The target was the ribbon-helix-helix domain-containing protein of Azospirillum lipoferum.

Target sequence: MKSSIVPVLCPAHQRLHHRVVIAGRHTGMALEAAFWRALRDIAVREGTTVDALCTDINRRRGSAPLPTSVRVFVVSYYRQATPALQTNSASDSASLSQDLLKEALEAMIQPDTPISGKHH

Starting nanobody (VHH), numbered sequentially along the chain: DVQLVESGGGLVQPGGSLRLSCAYSGSTSGITFMDWYRQAPGKERELVAGIALIDPEYADSTNYADSVKGRFTISRDSAKNTVYLQMNSLKPEDTAVYYCNAELGVGDYEYNYWGQGTQVTVSS

The two are predicted to dock like this:
């Protein structure tokens, strides 16, 4: 099946070219595997599709390239989704920062898992 | 500065076959996708078939519009810098001007180059 957005054992930083449908038009876009995965995850959580997300982003990007605007969207989305990262409680911030940084750094090194199933 | 030349169009009866060719030349090293589009009179141009030329795990991956799946096949011969569209079991609804398109990626920007088009007419 070649409809998978991220291939098996793909490094998070591997740049992948996929087509998305933007308001009825097919457009090629190059994003790192981590961003394609994030788009898929956001689409599932929001009950929509990657194509619909990209259509909404495209409408708002102005003159910026679509891949740039998608990356900004993904970062903005996760910043809005993590209110705990916006608090200055010392105990909460210290514990959260320690585990989160280690996990994020390790995810950059390891090959990714296939998207064929949810891994919650 | 990519040039595309389509050929192989013509008049054919329903159920017949044609093979379209798209020769590409010029600054071709950055081409990411090659596609066939078609445009019938009074309609918008629509994607028919596409083939990926880049990505280690997806090179030569193909995609098709639902209306042509199982009847049309896109392929390429990189030695000849040519992409083909084999069209079988042609129907009157396939009548259109067929355009070759090359998509180039430069950083985050995508550029598109188009051929002049070749007419396909399916009629009794």
């Amino acid at each position: 099946m070649k409809s998978s957005i991220v291939p098996v054992l793909c490094p998070a930083h591997q740049r992948l070219h996929h087509r998305v449908v933007i308001a009825g038009r097919h457009t090629g876009m190059a994003l790192e595997a981590a961003f394609w995965r994030a788009l898929r995850d956001i689409a599932v959580r929001e009950g929509t599709t990657v194509d619909a997300l990209c259509t909404d982003i495209n409408r708002r990007r102005g003159s910026a390239p679509l891949p740039t605007s998608v990356r900004v969207f993904v970062v903005s989305y996760y910043r809005q989704a993590t209110p705990a990262l916006q608090t200055n409680s010392a105990s909460d911030s210290a514990s959260l920062s320690q585990d989160l940084l280690k996990e994020a750094l390790e995810a950059m090194i390891q090959p990714d898992t296939p998207i064929s199933g949810k891994h919650h | 500065d990519v040039q595309l030349v389509e050929s192989g169009g013509g008049l054919v009866q329903p159920g017949g076959s044609l093979r379209l060719s798209c020769a590409y030349s010029g600054s071709t090293s950055g081409i990411t996708f090659m596609d066939w589009y078609r445009q019938a009179p009074g309609k918008e141009r629509e994607l028919v078939a596409g083939i990926a030329l880049i990505d280690p795990e997806y090179a030569d991956s193909t995609n098709y519009a639902d209306s042509v799946k199982g009847r049309f096949t896109i392929s390429r011969d990189s030695a000849k810098n040519t992409v083909y569209l084999q069209m079988n079991s042609l129907k009157p609804e396939d009548t259109a001007v067929y355009y070759c398109n090359a998509e180039l990626g430069v950083g985050d920007y995508e550029y598109n180059y188009w051929g002049q088009g070749t007419q396909v007419t399916v009629s009794s």

All structures and changes in binding described here came from computation, and none was measured.

## Trial 1: positions 34 and 105

In the prediction, p.Met34Ile + p.Gly105Phe appeared inconsequential for binding. Neither the binder's Met34 in CDR1 nor its Gly105 in CDR3 had been in steady contact with the target. The swaps introduced a branched side chain at one site and an aromatic ring at the other, but the variant could not be placed reliably, so their contacts were unknown. The starting design remained the incumbent, the best design so far.

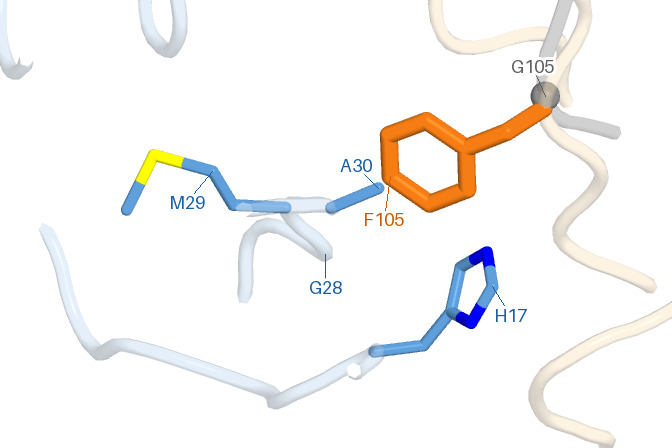
The p.Gly105Phe site with target His17, Gly28, Met29 and Ala30, with the old residue in gray, the new in orange and target residues in blue. Throughout, dashed lines are the polar contacts of just the one model drawn; the text goes by what most predictions agree on, which may be fewer bonds.

## Trial 2: positions 55 and 57

For p.Asp55Gly + p.Glu57Ala, the computed binding outlook was likely negative. In the binder's CDR2, Asp55 had rested against target Leu16 and His17 and hydrogen-bonded to the His17 backbone, while Glu57 had lain against target Pro7. No dependable structure emerged for the variant. Trimming both side chains may have removed useful contacts, and glycine may also have loosened the loop. Neither swap was kept.

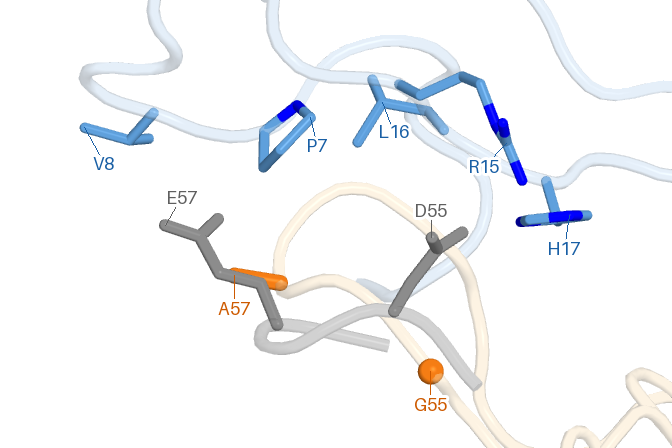
The swaps p.Asp55Gly + p.Glu57Ala, laid onto the incumbent's pose, with target Pro7, Leu16 and His17.

## Trial 3: positions 108 and 110

There was reason to expect that p.Asp108Asn + p.Glu110Arg made binding weaker. The binder's Asp108, in CDR3, had sat against target Pro65 and Pro67, hydrogen-bonded to Thr68 and formed a salt bridge with Arg71. Binder Glu110 had touched target Gly28.

The variant's position was uncertain, but charge offered a plausible explanation. Asparagine cannot form a salt bridge, and the new arginine brought positive charge toward a surface already bearing several arginines. The incumbent stayed.

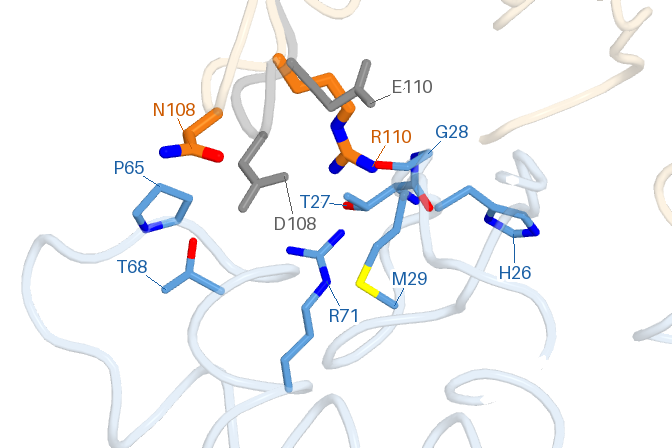
The swaps p.Asp108Asn + p.Glu110Arg, superimposed on the incumbent's pose, with target Gly28, Pro65, Thr68 and Arg71.

## Trial 4: positions 33 and 103

Modeling suggested that p.Phe33Ile + p.Glu103Asp loosened binding relative to the incumbent. The ring of binder Phe33, in CDR1, had covered target His17, His18 and Arg19. Binder Glu103, in CDR3, had formed a salt bridge with the same arginine and a hydrogen bond to the backbone of target Gly28. Both replacements were shorter and may have fitted this strand surface less well, though there was no trustworthy pose to confirm it. Both were dropped.

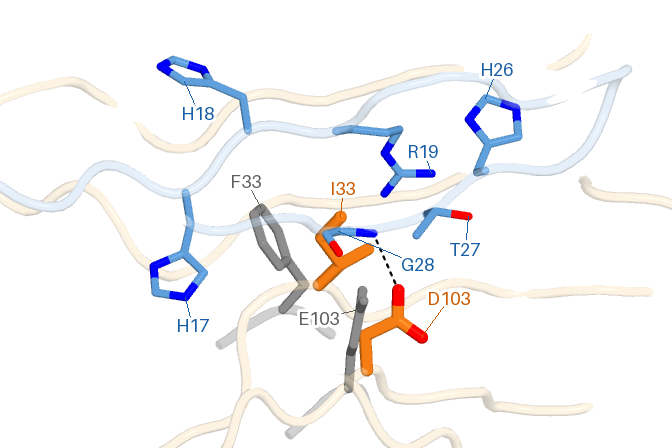
The swaps p.Phe33Ile + p.Glu103Asp with target His17, His18, Arg19 and Gly28.

## Trial 5: positions 103 and 105

The pair p.Glu103Gln + p.Gly105Phe was predicted to improve binding. Where glycine had made no steady contact, binder Phe105 lay across target His17, Gly28 and Met29. Binder Gln103 gave up the salt bridge to target Arg19 and the hydrogen bond to Gly28, which it now only grazed. The pose shifted, and binder Glu110 traded its contact with target Gly28 for a hydrogen bond to Thr27.

A glycine in a target strand leaves room for a flat ring to approach the backbone, which may have suited Phe105. Yet the same ring had brought no gain in trial 1, so the credit belonged to the pair. This variant became the incumbent.

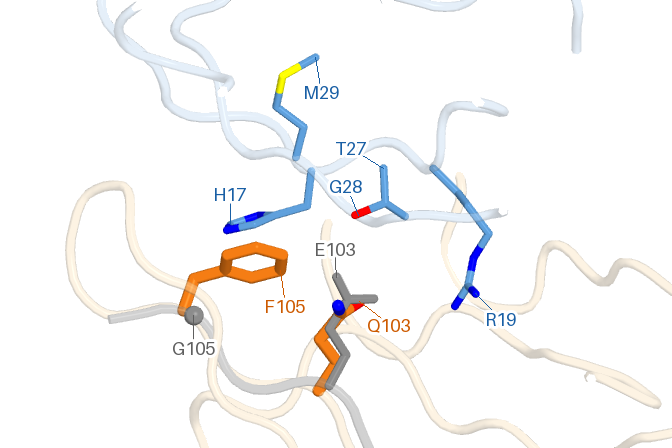
The swaps p.Glu103Gln + p.Gly105Phe with target His17, Arg19, Thr27, Gly28 and Met29.

## Trial 6: positions 54 and 110

By prediction, p.Ile54Phe + p.Glu110Lys rendered the nanobody a less potent binder. Its Ile54, in CDR2, had leaned on target His17, and its Glu110 had hydrogen-bonded to target Thr27. The new contacts could not be established. As with arginine in trial 3, a positive charge at position 110 may have been unwelcome, although the larger ring at 54 could also have been responsible. The incumbent was retained.

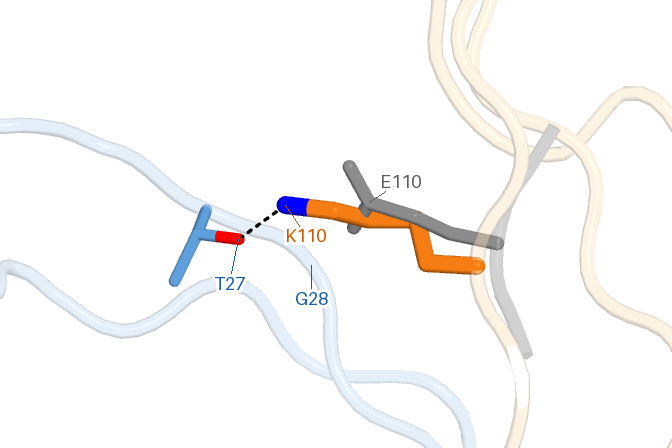
The swap p.Glu110Lys with target Thr27 and Gly28.

## Trial 7: positions 33 and 57

The swaps p.Phe33Trp + p.Glu57Ala appeared to make little difference to predicted binding. Binder Phe33 had contacted target His17, His18, Arg19 and Gly28, whereas tryptophan kept only Arg19. Binder Thr32 also lost touch with target His17. Binder position 57 had no steady contact as either glutamate or alanine.

The contacts did not explain why these losses were tolerated, though a broad aromatic ring against arginine may have compensated. The incumbent kept Phe33 and Glu57.

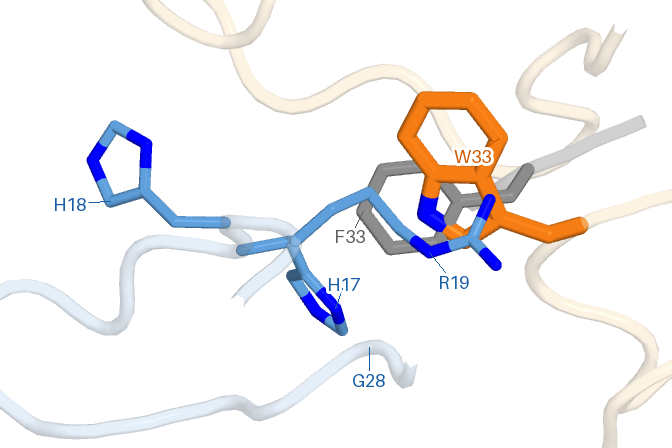
The swap p.Phe33Trp with target His17, His18, Arg19 and Gly28.

## Trial 8: positions 55 and 108

The predicted binding outlook for p.Asp55Val + p.Asp108Val was strongly negative. Binder Asp55 had hydrogen-bonded to both the backbone and side chain of target His17. Binder Asp108 had still engaged target Thr68 and Arg71 beside Pro65 and Pro67. The variant had no reliable pose, but a valine side chain can supply neither hydrogen bonds nor charge, so lost polar pairing was a likely cause. The swaps were discarded.

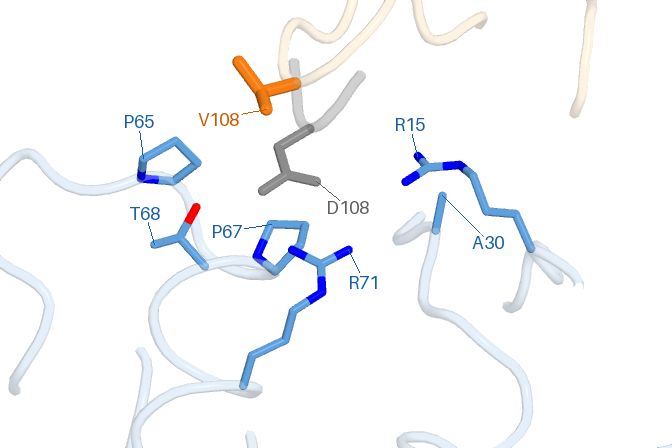
The swap p.Asp108Val, laid onto the incumbent's pose, with target Pro65, Pro67, Thr68 and Arg71.

## Trial 9: positions 35 and 105

Weaker binding was to be expected from p.Asp35Thr + p.Phe105Leu. Binder Asp35, in CDR1, had formed a salt bridge with target Arg19, and binder Phe105 had covered target His17, Gly28 and Met29. Threonine removed the charge, while leucine kept hydrophobicity but lost the flat face. Either could have mattered, and the variant's placement was too uncertain to say more. The incumbent stood.

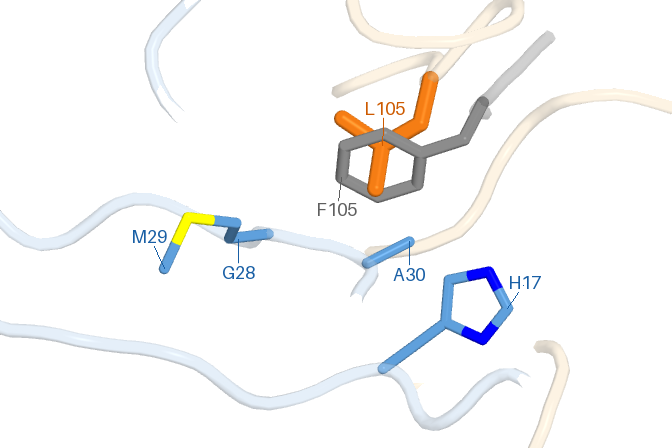
The swap p.Phe105Leu with target His17, Gly28, Met29 and Ala30.

## Trial 10: positions 55 and 58

Modeling suggested that p.Asp55Phe + p.Tyr58Leu greatly loosened binding compared with the incumbent. In CDR2, Asp55 had supplied its hydrogen bonds to target His17, and Tyr58 had rested on target Leu16. No convincing arrangement was found for the variant. Glycine, valine and phenylalanine at binder position 55 had all featured in poorer designs, consistent with a need for a polar side chain, although each had come with another swap. Nothing was carried forward.

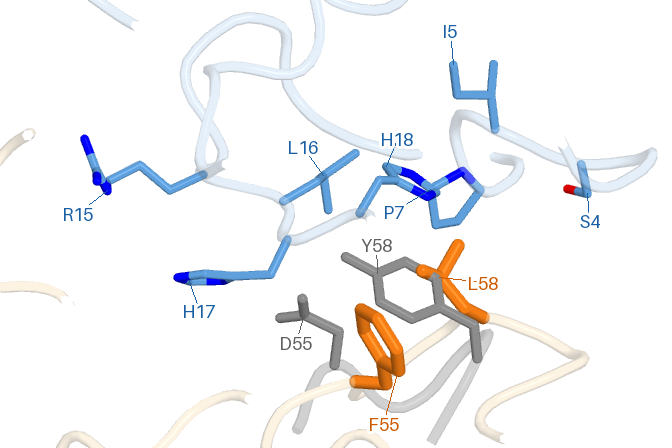
The swaps p.Asp55Phe + p.Tyr58Leu with target Pro7, Leu16, His17 and His18.

## Trial 11: positions 32 and 34

Together, p.Thr32Val + p.Met34Ile greatly improved predicted binding. In CDR1, Val32 leaned on target His17 as threonine had, and Ile34, like methionine, made no steady contact. The new contacts arose elsewhere: binder Asn63 met target Arg19, and binder Phe105 extended to target Ala30.

Contacts at the swapped sites did not explain so large a gain. Replacing a hydroxyl with a methyl may have suited the histidine ring, or isoleucine may have adjusted how the loop was supported. Both swaps entered the new incumbent.

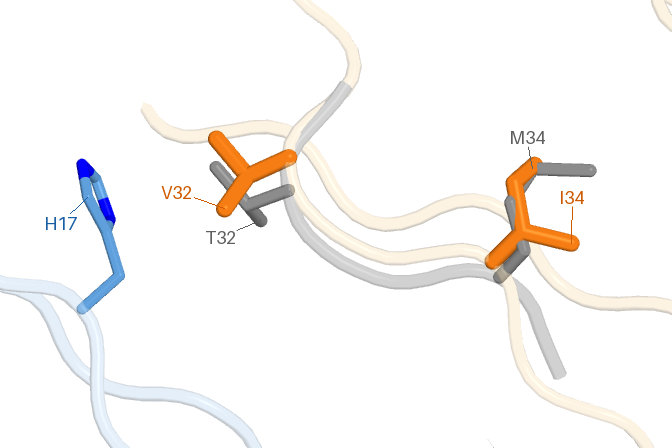
The swaps p.Thr32Val + p.Met34Ile with target His17.

## Trial 12: positions 52 and 110

In the model, p.Ala52Pro + p.Glu110Asp made the nanobody a more potent binder. Its Pro52, in CDR2, only brushed target Arg19, as alanine had. Its shorter Asp110 kept the negative charge but lost the hydrogen bond to target Thr27, scarcely reaching that residue. Meanwhile, the backbone of binder Tyr58 gained a hydrogen bond to target His17, and binder Gln103 settled against target Gly28.

The benefit therefore seemed indirect, perhaps because proline restricted the shape of CDR2 or aspartate let CDR3 sit differently. The variant became the incumbent.

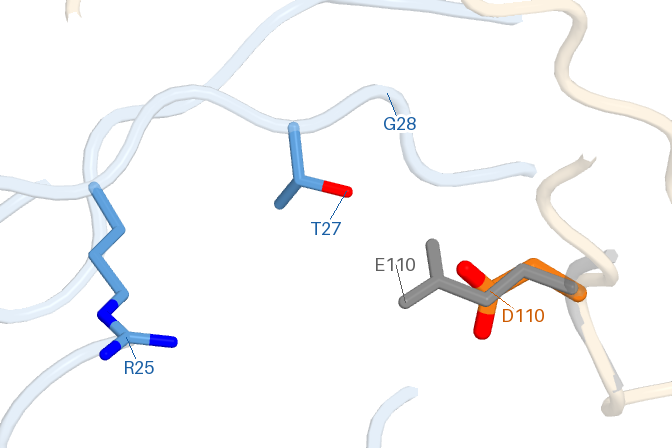
The swap p.Glu110Asp with target Arg25, Thr27 and Gly28.

## Trial 13: positions 103 and 105

The swaps p.Gln103Glu + p.Phe105Gly appeared highly detrimental to computed binding. By now, binder Gln103 had hydrogen bonds to target Thr27 and the Gly28 backbone, and binder Phe105 spanned target His17, Gly28, Met29 and Ala30. Restoring the starting residues removed both the amide and the ring and left no well-defined pose. This agreed with trial 5, again without separating the two positions. The incumbent was unchanged.

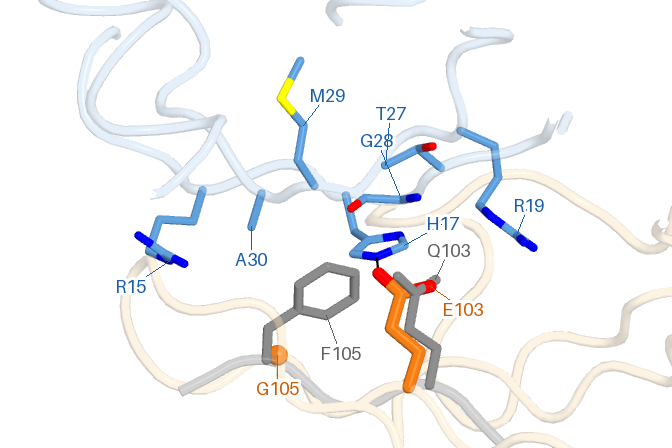
The swaps p.Gln103Glu + p.Phe105Gly with target His17, Thr27, Gly28, Met29 and Ala30.

## Trial 14: positions 52 and 103

For p.Pro52Ser + p.Gln103Glu, the modeled binding outlook was likely negative. Binder Glu103 kept the hydrogen bond to the target Gly28 backbone, but lost the packing there and the bond to target Thr27. Its original salt bridge did not return. Binder Ser52 lacked even proline's faint contact with target Arg19. In addition, binder Phe33 left target Gly28, and binder Tyr58 exchanged its backbone bond to target His17 for contact with Leu16.

Glutamine can donate as well as accept hydrogen bonds, which may explain a preference over glutamate, but losing the proline could also have contributed. Neither swap was adopted.

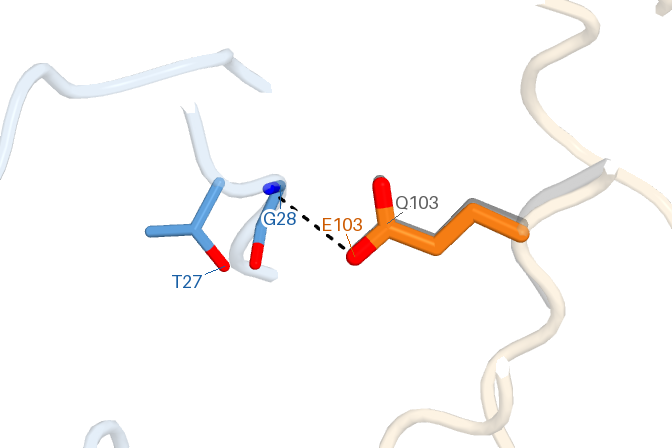
The swap p.Gln103Glu with target Thr27 and Gly28.

## Trial 15: positions 51 and 108

There were grounds to expect much weaker binding from p.Ile51Trp + p.Asp108Ile. Binder Ile108 retained only the contact with target Pro65. Gone were aspartate's contact with target Pro67, its hydrogen bonds to the side chain and backbone of Thr68, and its salt bridge with Arg71. In CDR2, Trp51 skimmed target Arg19 as isoleucine had, while binder Asn63 lost its packing against that arginine.

Loss of the aspartate network was the more visible explanation, though the bulky tryptophan could not be excluded. The incumbent stayed.

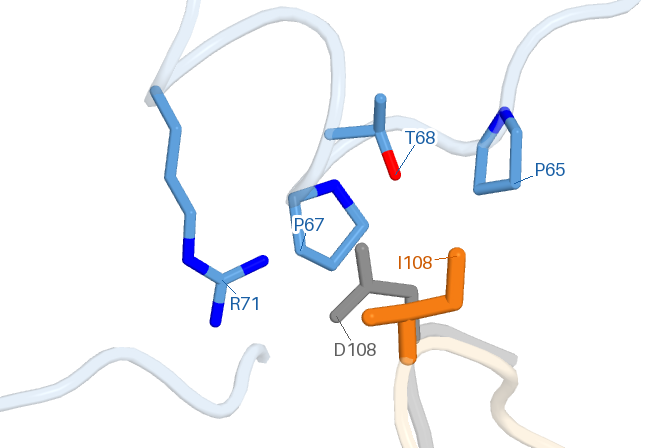
The swap p.Asp108Ile with target Pro65, Pro67, Thr68 and Arg71.

## Trial 16: positions 33 and 107

The modeled complex suggested that p.Phe33Leu + p.Gly107Ser left binding far looser than the incumbent's. Binder Leu33 still met target Arg19 but lost the ring's contacts with His17 and Gly28. In CDR3, Ser107 preserved glycine's backbone hydrogen bond to target Arg15. Binder Tyr58 again traded its bond to target His17 for contact with Leu16, and binder Asp60 stopped packing against target Arg19.

Tryptophan at position 33 had also kept only the arginine contact, with little predicted cost, so lost contacts there were not a full explanation. An aromatic face may have mattered, or serine may have strained CDR3. Both swaps were set aside.

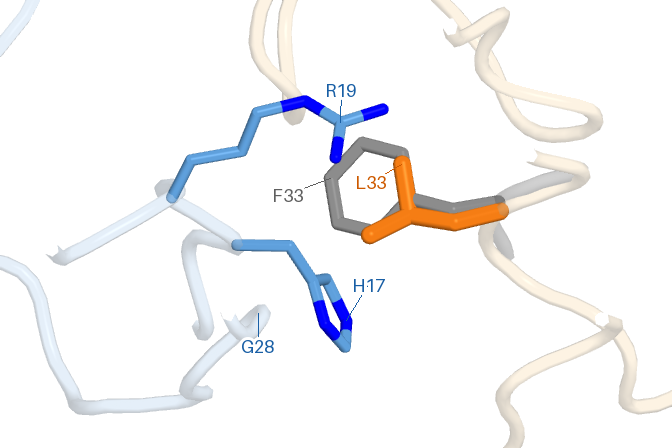
The swap p.Phe33Leu with target His17, Arg19 and Gly28.

## The resulting design

The best design was the incumbent from trial 12, predicted to bind far better than the start and with a confidently modeled interface. It carried p.Thr32Val + p.Met34Ile + p.Ala52Pro + p.Glu103Gln + p.Gly105Phe + p.Glu110Asp.

Final sequence: DVQLVESGGGLVQPGGSLRLSCAYSGSTSGIVFIDWYRQAPGKERELVAGIPLIDPEYADSTNYADSVKGRFTISRDSAKNTVYLQMNSLKPEDTAVYYCNAQLFVGDYDYNYWGQGTQVTVSS

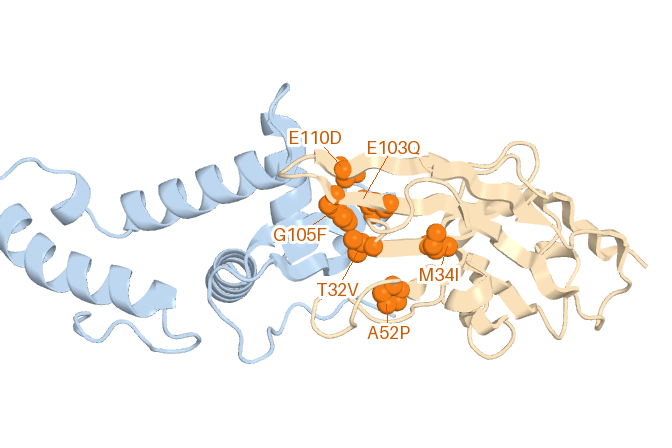
The whole final complex, with the target in pale blue, the binder in pale orange and side chains that differ from the start as orange spheres.

## What the target wanted from a binder

Because every trial changed two residues, preferences at single positions remained inferences. On the target's strands, the predictions favored aromatic rings at binder positions 33 and 105, both against target His17 and Gly28, with Val32 alongside. They also favored a neutral amide at binder position 103, bonding to target Thr27 and Gly28.

Acidic side chains paired with the target's arginines: binder Asp35 with Arg19, and binder Asp108 with Arg71 and neighboring Thr68 on the helix. Binder Tyr58, Asp60 and Asn63 added hydrogen bonds along target His17 to Arg19. Binder Tyr37 and Leu47 met target His26, while binder Gly107 and Tyr109 met target Arg15 and Pro65, respectively.

The favored design also held Ile34, Pro52, Asp55 and Asp110, although none was among its main contacts. The predictions argued against aliphatic replacements for the rings at binder positions 33 and 105, against removing the aspartates at 35, 55 and 108, and against positive charge at 110.